Edits to a nanobody against an IS110-family transposase

The target is an IS116/IS110/IS902 family transposase from Actinomycetes.

Target sequence: MQLQDNHQQLRTLANHAAPGLQELPGIGPVAAAIIVCAYSQAGRIRSEAAFAALGGVAPIPASSGNTTRHRLSRAGDRQLNRAFDIIVRTRMISDPTTRTYVARRTAEGMTTRETRRCLKRYVCRSVFRHLQAAA

Starting nanobody, numbered sequentially along the chain: QVQLVESGGGLVQPGGSLRLSCAASGSKYEMDDMGWYRQAPGEQRESVASMEVLESPRYADSVKGRFTISRDNAKNTVALQMNSLKPEDTAVYYCHASREGDDGEVDYWGQGTQVTVSS

Structure prediction before any mutation:
């Protein structure tokens, strides 16, 4: 009973702060709340690349074994990365388009772990575009 | 070596139509995303239409309802059907494709094809 009430309150608050975010596949009230909090605490995020860096999903450059990406340690950074991971894992189970993508990348020789990293970058871009359009 | 080869540009009267086509040759793999950008003289390059692998097609507001993007994933081709063309659509149109990998994103660009809409 009380867990269901807390979820409903989170759903309502997240919809107020970021209308329509929870309509994206795999984004429930908890993930939406984490995303909104991280986006708000970071201030003005001006690009997909900056949001990817905040979420710890920016790709490692192909030529740089040692390119160090300095991220400020923030509570939102780790929770945002976890929210993206939860969304990806949910989509891999329940979203037919994501399952088709995974099947193709597997046939091309990618591991499930490698494919999840690619999917996190797509989730990050989709979320950022949504947040920018709603702002 | 992957190359994007564009075709279909040219000169057309206002209200006319053109179909741009682009093929990603030399790739063993299907592209994740394909799309079209354009750049008019003195302006920044802007997205016109795109088909990303996990998203619905997206269009710039200025072309919605007039332009239709389509792709053939087996052939790594993307096309842009441009109807009801206006002088404001005059630009160099660039094919774009990209692919996500564990070691980063790789972007590919065509050399561009001129579209001129004038009476």

The structures and binding effects described here, however plausible, are computed rather than measured.

Once E30D+G101S is introduced, the nanobody is predicted to become a far weaker binder. In the starting design, binder Glu30 in CDR1 holds target Arg104 through packing, a salt bridge and a backbone hydrogen bond, while binder Gly101 in CDR3 makes a backbone hydrogen bond to target Arg121. The mutant cannot be placed reliably, and the edits' effects cannot be separated.

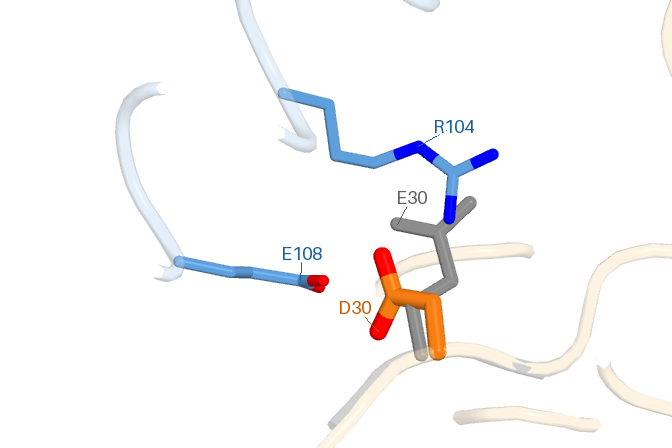
E30D near target Arg104 and Glu108, with the old side chain gray, the new one orange and target residues blue. Here and below, any dashes link polar atoms that lie close in one sampled model; the discussion ignores those that don't recur across predictions.

One would expect E30D+D33S+R58K+G104D to bind far more weakly than the starting design. Besides shortening binder Glu30, it replaces binder Asp33, which hydrogen-bonds to and rests against target Tyr122. Binder position 58, originally near target Arg129, stays positive, and position 104, which grazed target Pro59, turns acidic. No dependable complex emerges to show which change matters.

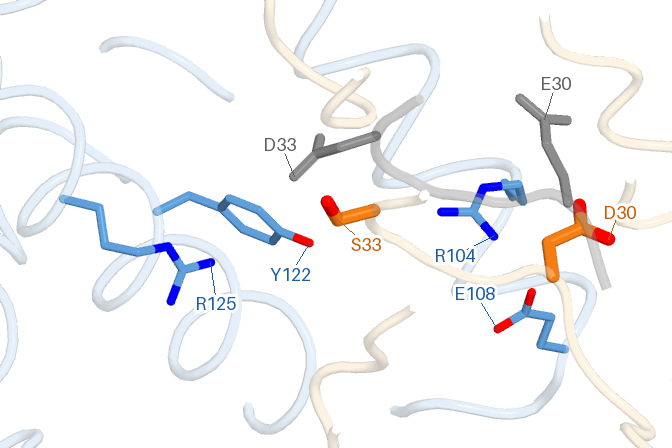
E30D and D33S with target Arg104, Glu108, Tyr122 and Arg125.

The predicted effect of E30R alone is much weaker binding. The edit reverses the charge that paired with target Arg104, so repulsion is a possible cause in this background, although the mutant's placement is uncertain.

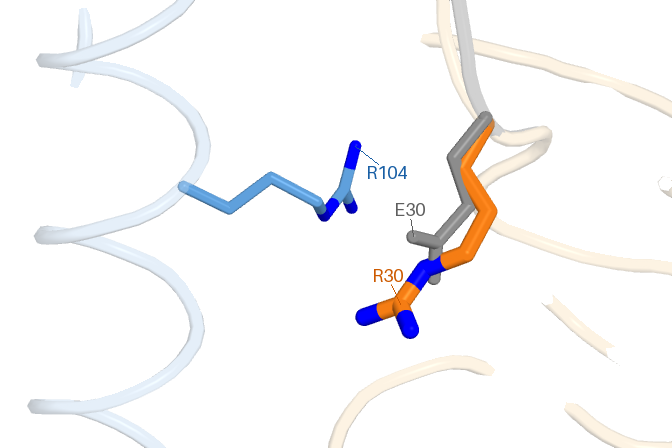
E30R beside target Arg104, overlaid on the earlier design's pose.

The predicted consequence of V53S+L54F+R99W+G101W is greatly weakened binding. Binder Val53 and Leu54 in CDR2 originally lie against target Tyr101 and Tyr122, and binder Arg99 pairs with target Glu108. Disturbed hydrophobic packing, a lost charge pair or crowding by the new rings could each contribute, but no trustworthy pose distinguishes them.

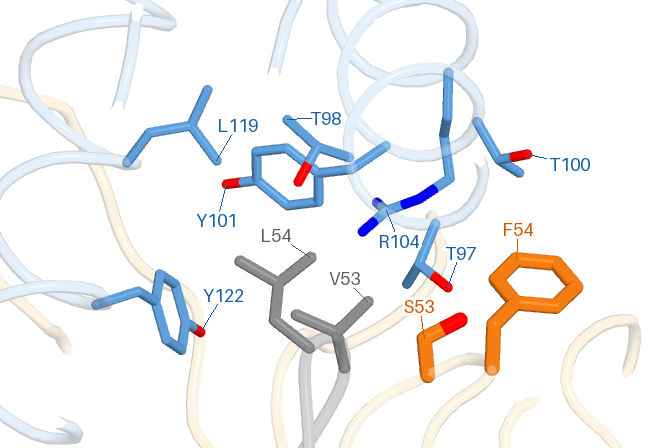
L54F and V53S overlaid on the earlier pose, near target Thr97, Tyr101, Leu119 and Tyr122.

In the modelled complex, E55D is an affinity-enhancing change. Binder Glu55 hydrogen-bonds to target Ser126, whereas the shorter Asp55 forms a salt bridge with target Arg129. That pairing may outweigh the loss of binder Glu30's backbone bond to target Arg104 and binder Glu105's salt bridge to target Arg125. This mutant becomes the current lead.

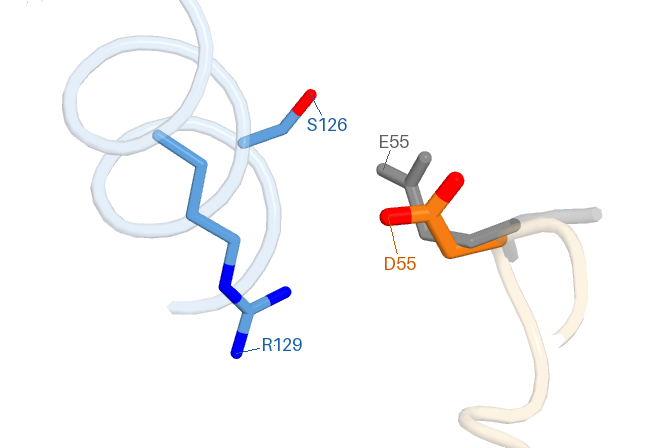
E55D with target Ser126 and Arg129.

Prediction places E30R+E105R above the current lead, and both edits are carried forward. Binder Glu30, which by now only leans on target Arg104, gives way to an arginine that does the same. Binder Glu105 has no lasting contact, and its replacement sits near the similarly charged target Arg125. These contacts do not explain the gain. E30R may be tolerated here because position 30 no longer has a salt bridge to lose, or because E105R compensates.

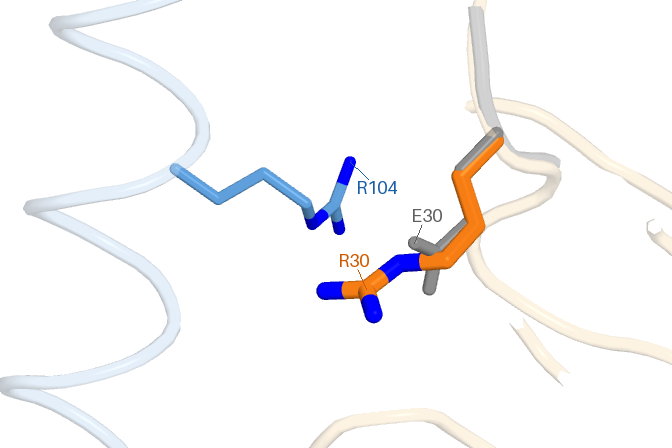
E30R next to target Arg104.

With L54I+R99T+G101D+D102S in place, the nanobody is expected to become a much weaker binder. Binder Ile54 still contacts the target tyrosines, and Asp101 keeps the backbone bond to target Arg121. However, binder positions 99, 102 and 55 lose their salt bridges to target Glu108, Arg117 and Arg129, respectively, which plausibly accounts for the decline.

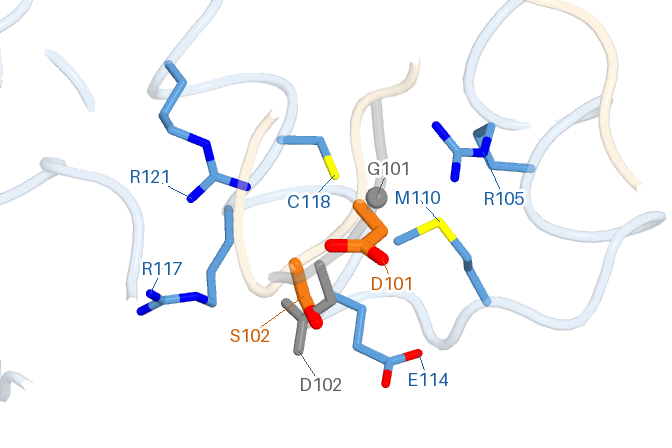
D102S and G101D with target Arg105, Glu114, Arg117 and Arg121.

One would expect D32E+E52Q to bind more weakly than the current lead. The longer binder Glu32 retains salt bridges to target Arg104 and Arg105 and reaches target Tyr101 and Tyr122, but binder Asp33 loses its hold on that same Tyr122. Binder Gln52 reduces a salt bridge with target Arg129 to a hydrogen bond. Either loss could outweigh the added contacts.

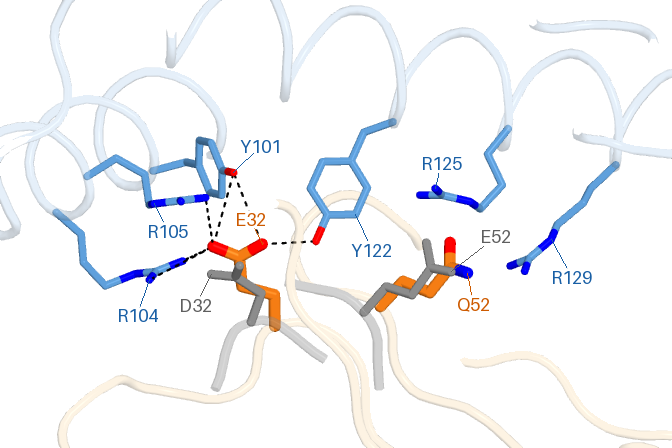
D32E and E52Q with target Tyr101, Arg104, Arg105, Tyr122 and Arg129.

The computed effect of Y29R+D55F+G101N+G104P is that binding gets far weaker. Binder Arg29 only brushes target Glu108, where tyrosine had packed, and binder Phe55 trades the salt bridge with target Arg129 for packing against target Tyr122, Arg125 and Ser126. Binder Asn101 preserves the backbone bond, and Pro104 meets target Ala62. New salt bridges from binder Asp33 and Glu52 to target Arg125 apparently fail to compensate.

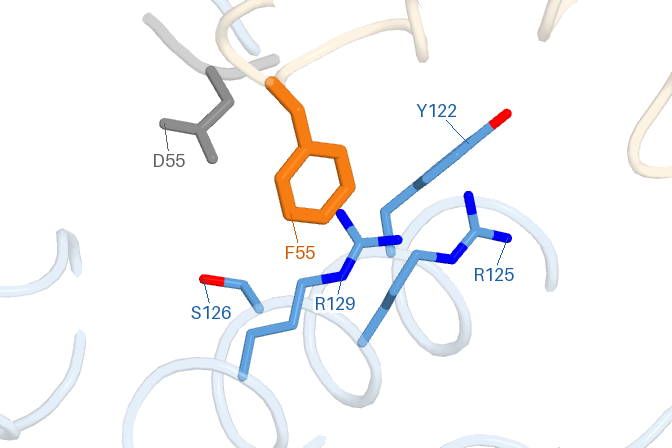
D55F with target Tyr122, Arg125, Ser126 and Arg129.

The predicted consequence of D103S is essentially preserved binding. Aspartate and serine at this CDR3 position both merely skim target Pro59 and Arg121, suggesting that the charge contributes little. The current lead is unchanged.

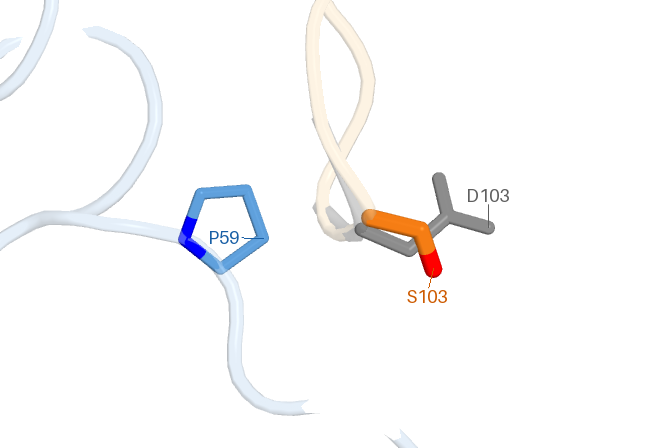
D103S beside target Pro59.

D32N is modelled as a strongly affinity-reducing change. Binder Asp32 forms salt bridges with target Arg104 and Arg105, neighbours on a helix, whereas asparagine makes only glancing contact. Because this lone edit removes the charge while nearly preserving size, it points to the carboxylate as an anchor.

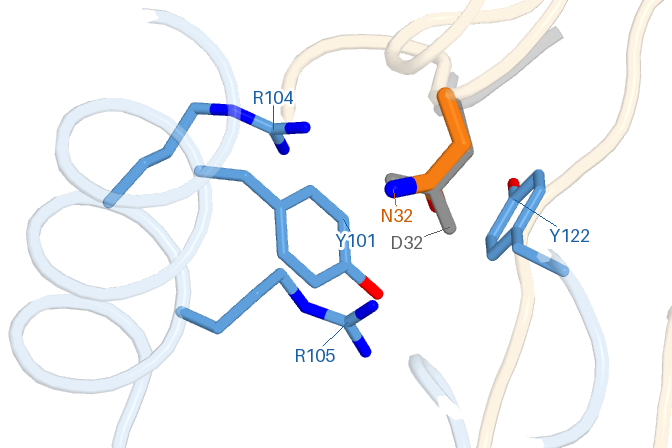
D32N with target Tyr101, Arg104, Arg105 and Tyr122.

Predicted binding puts R30W+V53Q+E100D+D102R far below the current lead. Binder Trp30 still rests on target Arg104, but the polar Gln53 gives up valine's packing against the target tyrosines. The shorter binder Asp100 loses target Arg121, and binder Arg102 pairs with target Glu114 instead of Arg117. Binder Asp33 and Asp55 also release target Tyr122 and Arg129, so the cost may be spread widely.

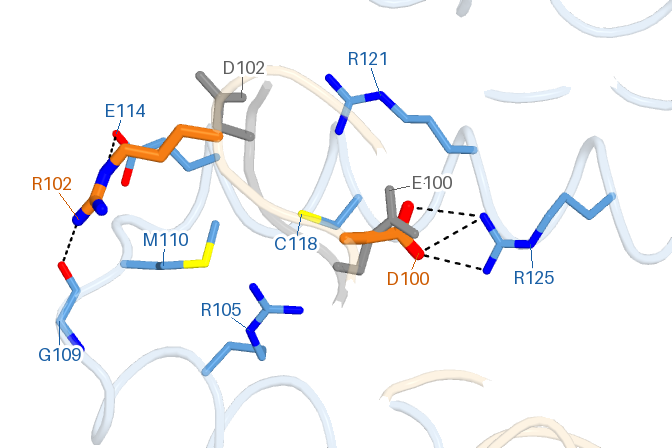
E100D and D102R with target Arg105, Glu114, Cys118, Arg121 and Arg125.

Once Y29G+R58Y+G101P+G104D is introduced, the nanobody becomes a far weaker predicted binder, with no reliable bound arrangement. The edits remove binder Tyr29 and Arg58, which lay against target Glu108 and Arg129, and replace glycines in CDR3. Proline restricts the backbone and lacks an amide hydrogen, so it might disrupt the bond from binder position 101 to target Arg121.

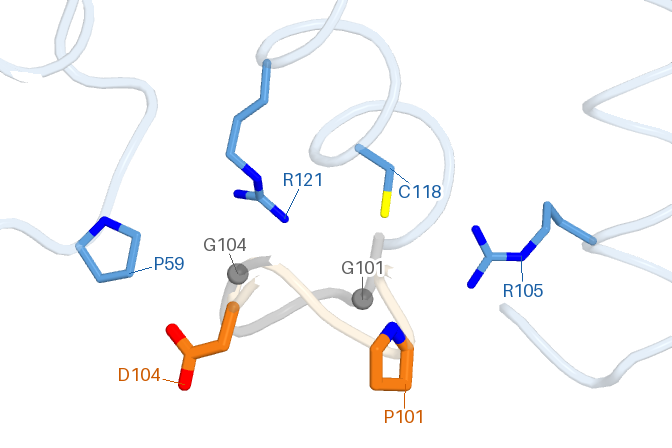
G104D and G101P overlaid on the earlier pose, with target Pro59, Arg105, Cys118 and Arg121.

Compared with the current lead, R99N+D102E would be expected to bind more weakly. Binder Asn99 removes a positive charge near target Arg104 and Arg105 but forfeits the salt bridge to target Glu108. Binder Glu102 loses aspartate's bonds to target Arg117 and Arg121 while staying near the acidic target Glu114. The lost pairings seem to matter more than any relief of repulsion.

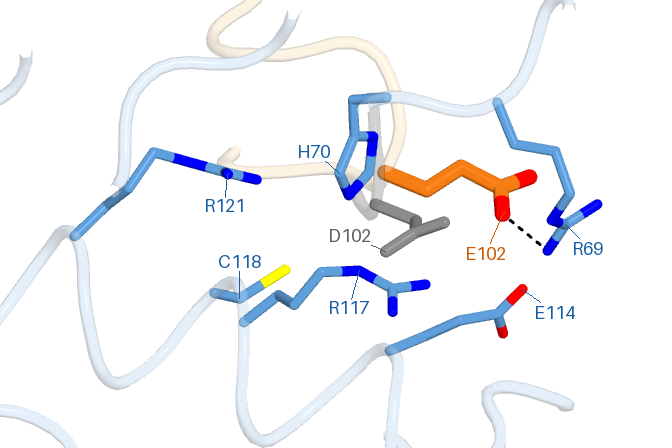
D102E with target Glu114, Arg117, Cys118 and Arg121.

The predicted effect of E100M+G101E+D103S+D107N is stronger binding, and this mutant becomes the current lead. Binder Met100 gives up salt bridges to target Arg121 and Arg125, but keeps its backbone bond to target Arg105 and its packing against target Cys118, Arg121 and Tyr122, a setting suited to a flexible nonpolar chain. Binder Glu101 adds a salt bridge to target Arg105 while retaining the backbone bond to target Arg121. Binder Ser103 and Asn107 make little or no contact. Elsewhere, binder Arg30 gains a backbone bond to target Arg104, binder Asp32 takes over target Tyr122 from Asp33, and binder Asp55 leaves target Arg129. The edits at 100 and 101 are plausible contributors, though neither is tested alone.

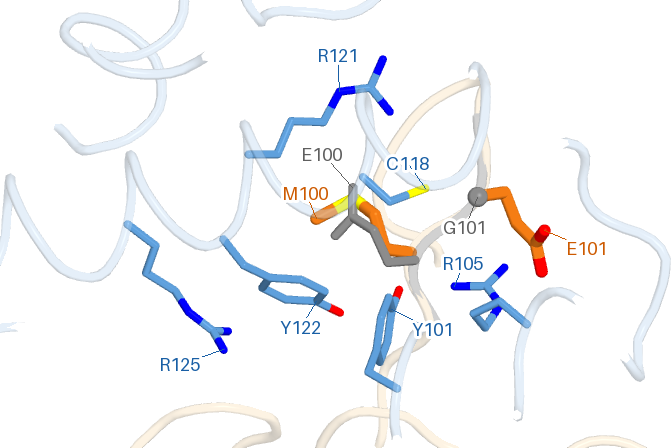
E100M and G101E with target Arg105, Cys118, Arg121, Tyr122 and Arg125.

The best design overall carries E30R+E55D+E100M+G101E+D103S+E105R+D107N. Its interface is confidently modelled, and its predicted binding is far better than that of the start.

Final sequence: QVQLVESGGGLVQPGGSLRLSCAASGSKYRMDDMGWYRQAPGEQRESVASMEVLDSPRYADSVKGRFTISRDNAKNTVALQMNSLKPEDTAVYYCHASRMEDSGRVNYWGQGTQVTVSS

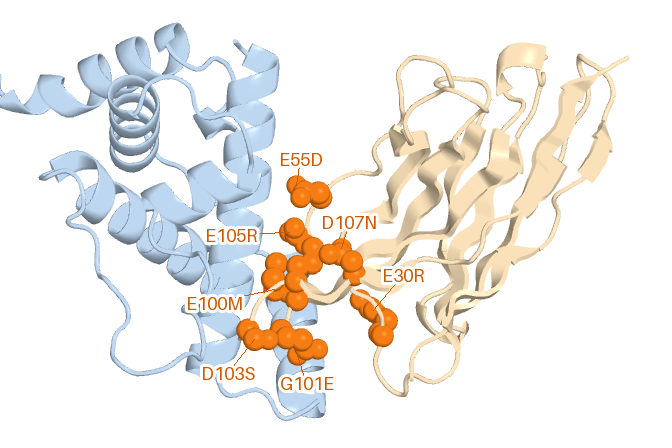
The whole final complex, with the target pale blue, the binder pale orange and side chains that differ from the start as orange spheres.

The predictions favor a binder that meets this target's arginine-rich helices with well-placed acids and covers its Tyr101 and Tyr122 with nonpolar side chains. Single edits give the clearest support to binder Asp32, facing target Arg104 and Arg105, and to binder Asp55, which ends up beside target Arg125 and Ser126. Combined edits more tentatively support the binder's acidic Glu52, Glu101 and Asp102, aliphatic Val53, Leu54 and Met100, and Tyr29 and Arg99 against target Glu108. Binder position 103 accepts aspartate or serine, while arginine at 30 depends on its background. The predictions argue against neutralizing binder Asp32 and, less directly, against making position 53 polar or breaking the salt bridges at 99 and 102. Even swaps between aspartate and glutamate call for care, because reach appears to matter alongside charge.